# Side-chain requirements of a minibinder against S-methyl-5-thioribose-1-phosphate isomerase

The target was S-methyl-5-thioribose-1-phosphate isomerase.

Target sequence: MKTGAVQWVIVGADRICANGDTANKIGTYQLAIAARHHGVRFMVVAPSSTVDMETVDGSQIEIEQRDPGELYGVGGTRTVAEGIAAWNPVFDVTPGELIDAIVTERGVILIPTVASMRAAFGG

Starting minibinder sequence: DEEERFEYMLRFARAMLEAMLRRGLPDFFMNFVFVLESDGSVRVYPFPPYDDDEDDEDEEDYEYYFNLINRLVDSAVERVRNQ

Predicted starting complex, target first:
């Protein structure tokens, strides 16, 4: 997509953290970086049930994605043989600072931060 | 007119979200990327973009929902433009 005609990119989400960090299909983080580089706005649209105010940031999501591979890594070569099948992340995490807006049916957040997420979603 | 474009996108996003919730498809946004162009049109792309071989036979759900999503996008854009 050429840069001069594009205004906004919208993606979905699997989970949105209390600070606005957003898990979505792998490739989303790269798309958010490309959008920022080209001056294109980046919007996340998801049901309000996707917002998890008990998950404080994206590092919690990455821990869950790594559980199978991390447990096997102590043993060495076993991680390579089985870890490839068990270590197959389908999601990545986009930091909230790369997201220009989050839209749900219960609220709109115009620059996700811990404060704005609480103000908009807690409402 | 950045404010107008932002309001347009908000109205579009809410319309799409409501339509998908009504149909029981709220997680389907994860399977697509929506791109707003400066003329107000919206393009839909399948996501993930790197899928070059679909020997797993799970692509028929994407094609069905991709066609549905495009119809919903067209309806939402028309509604928002006619406000």

All structures were computed rather than measured, so every effect on binding is a prediction.

## The binder's helices and loops

In silico, the L17Q + F29A variant's affinity declined relative to the starting design. Leu17, in the binder's first helix, had rested against target Val45, Ala46, Pro47, Thr104 and Glu105; glutamine kept only Val45 and a hydrogen bond to the Ala46 backbone. In the second helix, Ala29 lost phenylalanine's contact with target Val45 and its backbone hydrogen bond to Gly12. The binder also shifted, and either loss of nonpolar surface could have contributed.

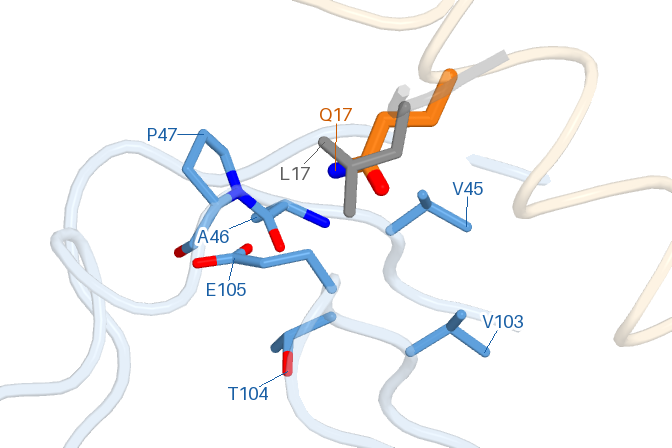
L17Q near target Val45, Ala46 and Pro47, with the old side chain in gray, the new one in orange and target residues in blue. Here and below, any dashes link polar atoms that lie close in one sampled model; the discussion ignores those that don't recur across predictions.

The F29L + S38E + F47N variant appeared to bind better in the model, and it became the running best. Leu29 retained target Val45 but not the bond to Gly12. In the binder's loops, Glu38 touched target Ala5 without serine's backbone bond or Gln7 contact, and Asn47 kept Lys25 while releasing Gly27 and Thr28. These losses did not explain the gain.

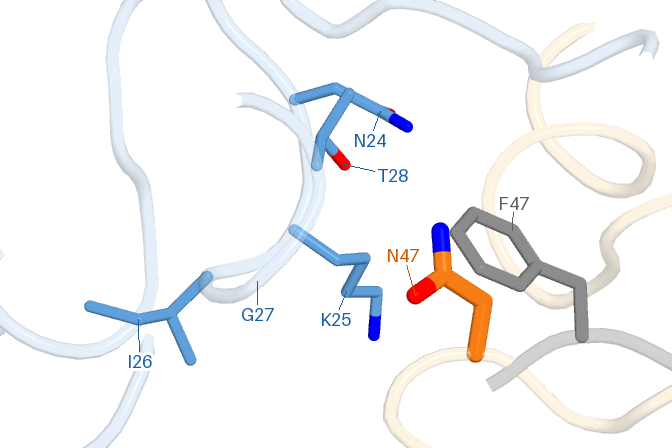
F47N beside target Lys25, Gly27 and Thr28.

For L21R + Y50P, the prediction was essentially unchanged binding, and the edits were not kept. Arg21, in the first helix, lay against target Glu105 as leucine had, without forming a salt bridge. Binder loop position 50 made no lasting contact with either side chain.

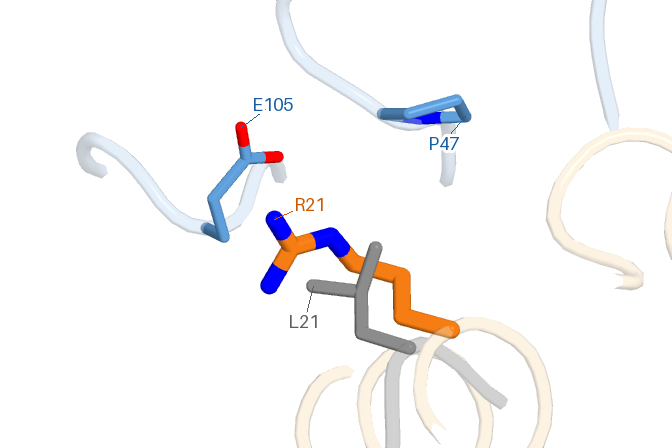
L21R near target Pro47 and Glu105.

The computed affinity of E2L + L17H + L21Y fell far below that of the running best. Near the binder's N-terminus, Leu2 replaced a salt bridge to target Arg41 with a contact to Val6. His17 lost target Thr104, and Tyr21 lay on Pro47 instead of Glu105. The rings may have fitted this patch poorly, although the lost charge pair could also have mattered.

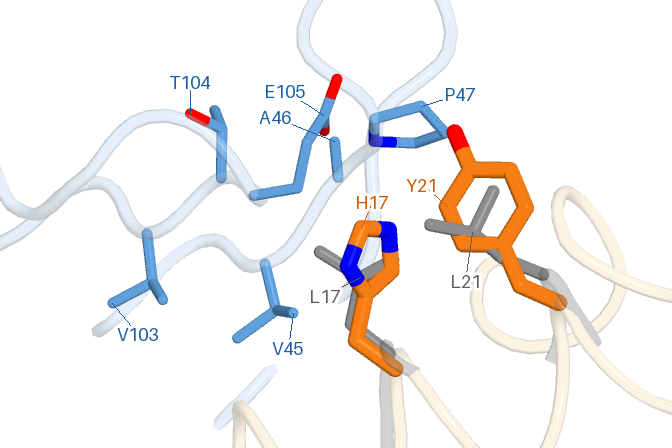
L17H + L21Y against target Val45, Pro47, Thr104 and Glu105.

Modelling suggested that E2D + L17A hurt binding. The shorter Asp2 no longer paired with target Arg41, and Ala17 reached only Thr104. Binder Arg14 and Glu18 gained contacts with target Glu105, but these apparently did not compensate.

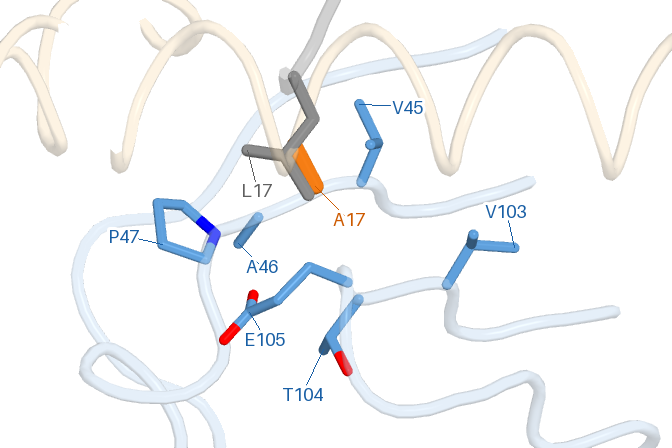
L17A near target Val45, Pro47 and Thr104.

The L17G + F34L + E37W variant was predicted to reduce binding. Gly17 had no stable contact with the target. On the binder's first strand, Leu34 preserved both the backbone bond and the side-chain contact with target Ile10, while Trp37 newly reached Ala5 and Val6. Position 17 was thus the likeliest cause, since glycine both removes a side chain and tends to destabilize helices.

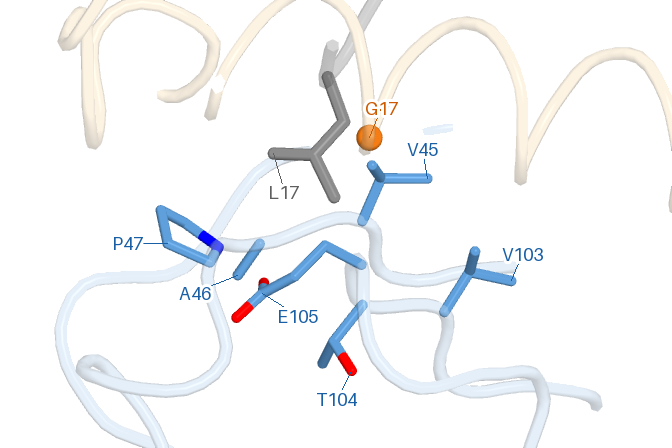
L17G facing target Val45, Ala46, Pro47 and Thr104.

## The end of the first strand and the flanking contacts

In silico, the affinity of P26A + E37Y improved over the running best, and both edits were carried forward. Ala26, in the second helix, touched target Pro47 as proline had. Tyr37 covered target Ala5 and Val6, where glutamate had made no steady contact, plausibly shielding nonpolar surface with its ring. Binder Leu29 also regained the backbone bond to target Gly12, while the Glu2 salt bridge disappeared. Neither edit was tested alone.

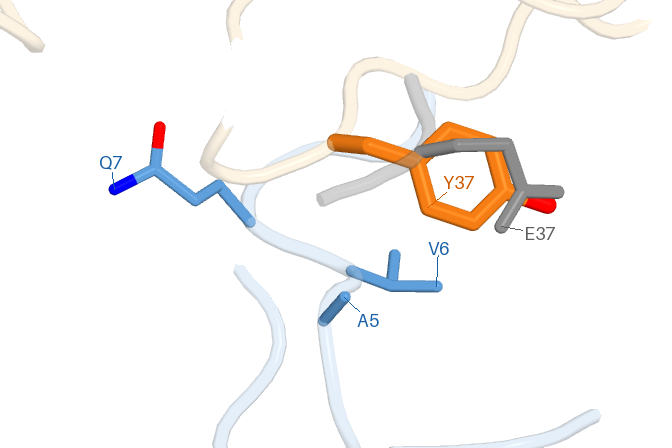
E37Y beside target Ala5, Val6 and Gln7.

R5Y + N47K seemed to hurt modelled binding severely. In the first helix, Arg5 had lain along target Gln7, which tyrosine only grazed. Lys47 gained a hydrogen bond to target Thr28 but placed a positive charge beside Lys25. Repulsion there, or the loss of arginine, may have outweighed the new bond.

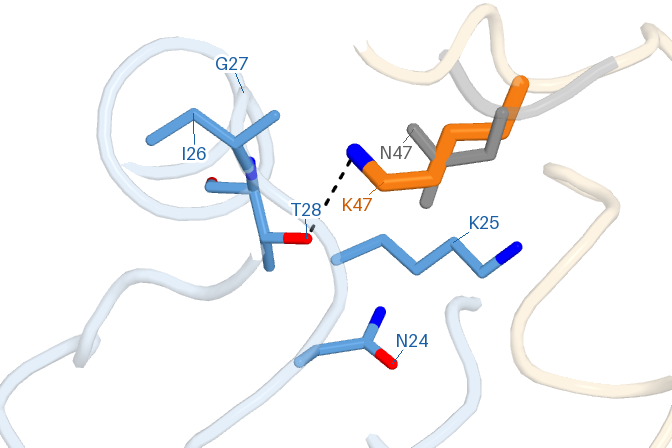
N47K beside target Lys25 and Thr28.

For L21F + Y37N, the prediction was sharply reduced binding. Phe21 only brushed target Pro47 and Glu105, both of which leucine had engaged, and Asn37 only skimmed Ala5, Val6 and Gln7. The result was consistent with a useful ring at position 37 and an unsuitable one at 21, without separating the two.

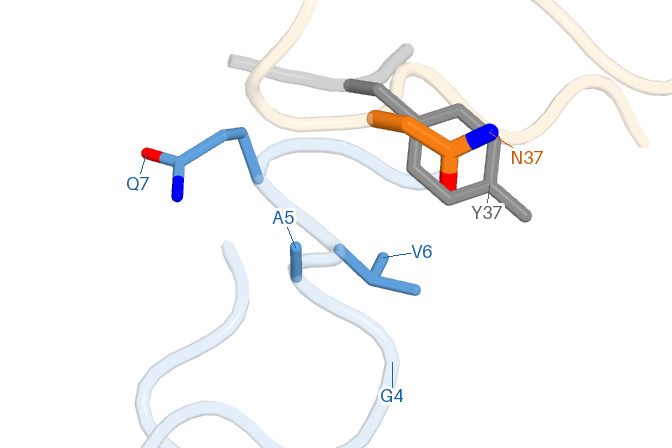
Y37N near target Gly4, Ala5, Val6 and Gln7.

## The face of the first helix

The computed affinity of L10F + L17R declined steeply relative to the running best. Phe10 added target Val103 to leucine's Val108 contact. Arg17 formed a salt bridge with target Glu105 but lost Ala46 and Thr104, and binder Leu21 came away from Pro47 and Glu105. The larger side chains may have disturbed the seating of the helix at a cost the salt bridge could not repay.

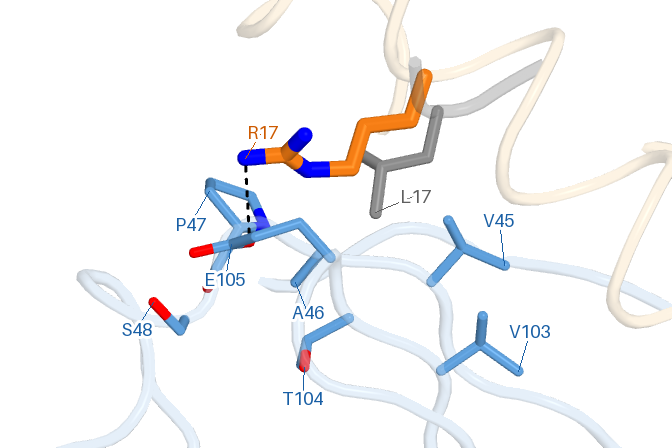
L17R near target Val45, Pro47 and Glu105.

F6L + M9F appeared to help binding in the model, and this variant became the running best. Leu6 stayed on target Trp8 but gave up Leu110, which binder Leu10 now touched. Phe9 lay against target Gln7 and Trp8, where methionine had met Trp8 and Met43. Binder Met16 and Leu36 both gained contact with target Ile10. Moving the ring about one helical turn may have let the surrounding hydrophobic residues fit more closely.

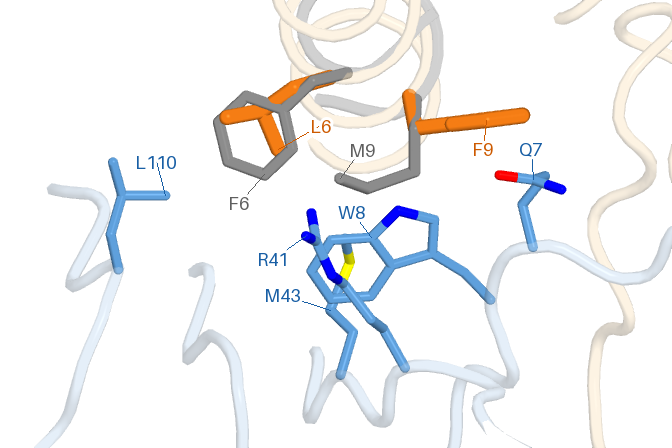
M9F + F6L around target Gln7, Trp8, Met43 and Leu110.

## The paired strand and its neighbours

R14A + V33I was predicted to make little difference to binding and was not retained. In the first helix, Ala14 lost arginine's contact with target Val108 and scarcely reached Val103. On the strand, Ile33 met target Leu31 just as valine had. The Arg14 contact seemed dispensable, and the extra carbon at position 33 found no new partner.

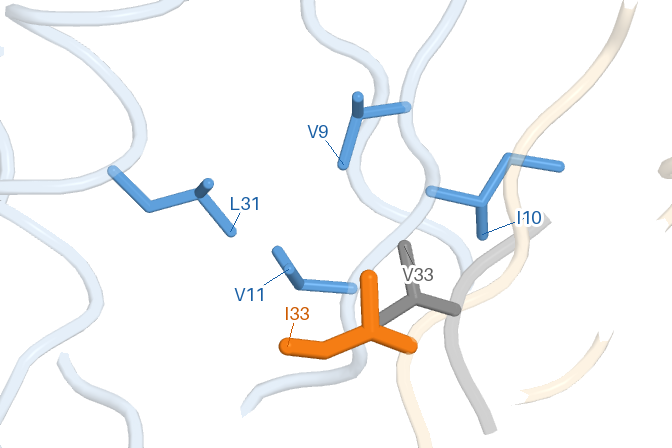
V33I beside target Val11 and Leu31.

In silico, the affinity of M30L + S75D was on par with the running best, which stayed in place. Leu30, in the second helix, kept target Ala13 and Asp14 but lost Lys25, suggesting that methionine's longer reach was not essential. Position 75, in the binder's third helix, had no steady target contact before or after.

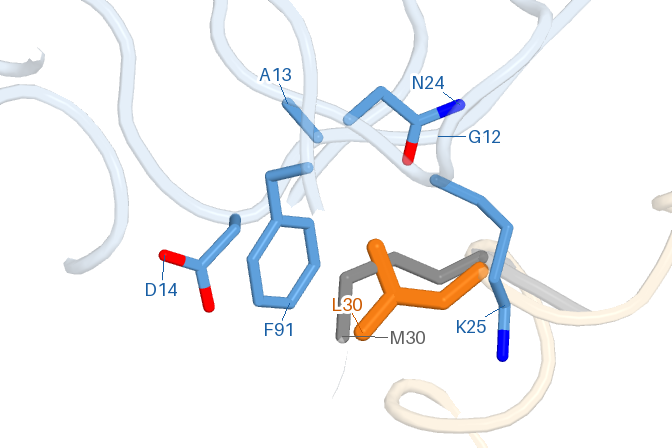
M30L near target Ala13, Asp14 and Lys25.

Modelling suggested that R5Q + F34R greatly weakened binding. Gln5 settled against target Gln7, which arginine by then only grazed. Arg34 kept the backbone bond to target Ile10 but lost the side-chain contact, as did binder Met16. A charge in this hydrophobic cluster was a plausible cause, although both variants that replaced Arg5 fared very poorly.

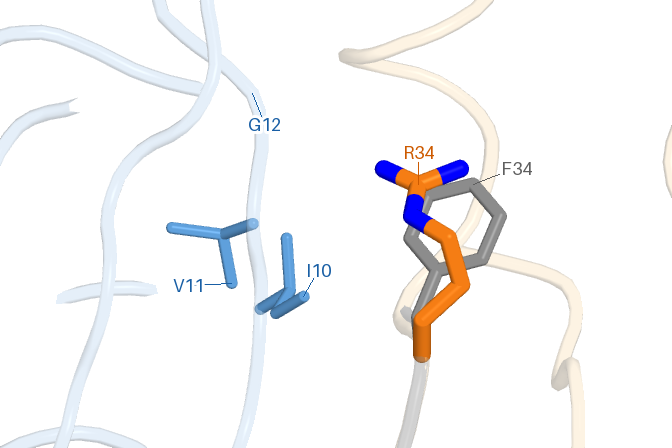
F34R beside target Ile10, Val11 and Gly12.

For R14V + L36H, the prediction was reduced binding. Val14 made only marginal contact with target Val103 and Val108. His36 preserved the strand's backbone bonds to target Gln7 and Trp8, but lost leucine's side-chain contacts with Trp8 and Ile10. Because Arg14 had earlier been replaced without evident cost, the more polar ring at position 36 was the stronger suspect.

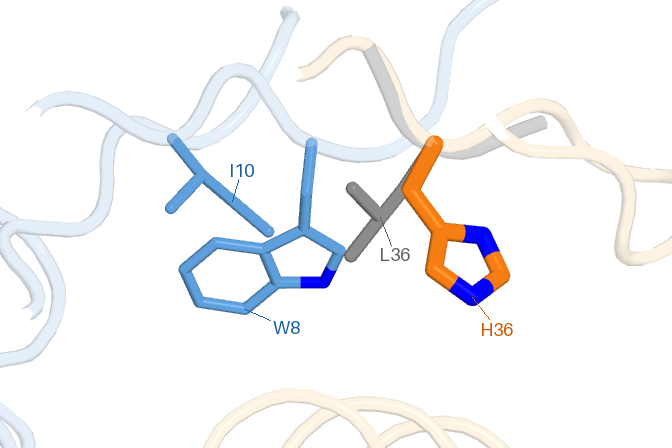
L36H next to target Trp8 and Ile10.

The computed affinity of L10Y + L36F dropped far below the running best. Tyr10 added target Met43 to its Val108 and Leu110 contacts. Phe36 retained the backbone bonds and target Trp8, yet both it and binder Met16 lost Ile10. The rings may have crowded a region that leucines filled well.

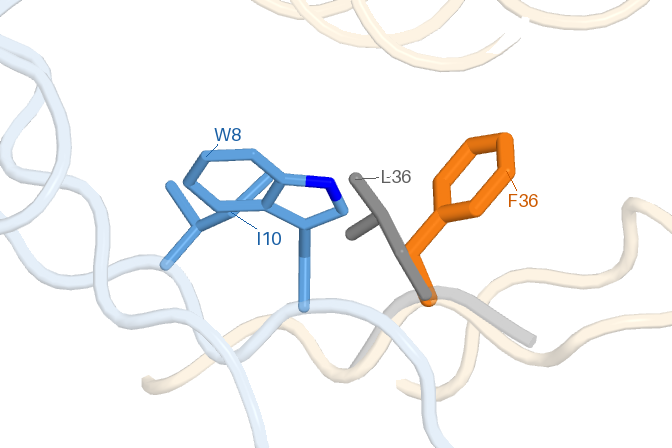
L36F next to target Trp8 and Ile10.

## The interface as a whole

The best design overall carried F6L + M9F + P26A + F29L + E37Y + S38E + F47N. It was predicted to bind far better than the starting design, with a confidently modelled interface.

Final sequence: DEEERLEYFLRFARAMLEAMLRRGLADFLMNFVFVLYEDGSVRVYPNPPYDDDEDDEDEEDYEYYFNLINRLVDSAVERVRNQ

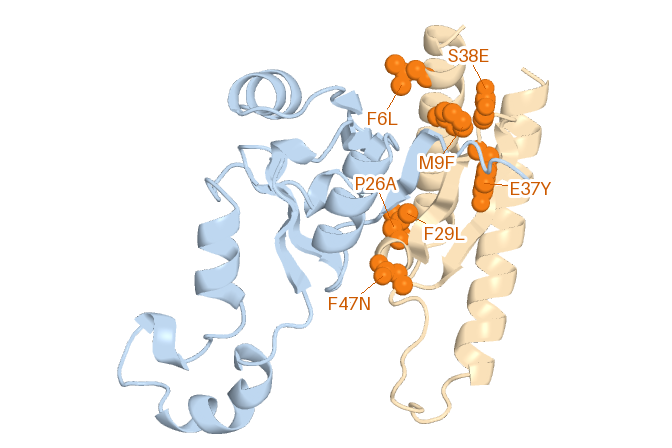
The final complex, with the target in pale blue, the binder in pale orange and side chains that differ from the start as orange spheres.

The predictions favored a binder strand paired with the target backbone at Gln7, Trp8 and Ile10 and backed by hydrophobic side chains: phenylalanine at binder position 34, leucine at 36, and tyrosine at 37 over target Gly4 and Val6. Along the first helix, they favored Leu6 and Phe9 on target Trp8, Leu10 on Val108 and Leu110, and Leu17 in the patch formed by Val45, Ala46, Pro47, Thr104 and Glu105. Binder Leu29 on target Val45, Ala26 on Pro47 and the neutral Asn47 beside Lys25 completed the favored arrangement. Positions 14, 30 and 33 appeared more tolerant.

Because edits always came in combination, the cautions remained inferences. The predictions disfavored every tested replacement of Leu17 or Arg5, aromatic rings at binder positions 10, 21 and 36, a small polar residue at 37, and positive charge at 34 or 47. Variants that kept the backbone bonds or added a salt bridge still fared poorly when the nonpolar fit around them was disturbed.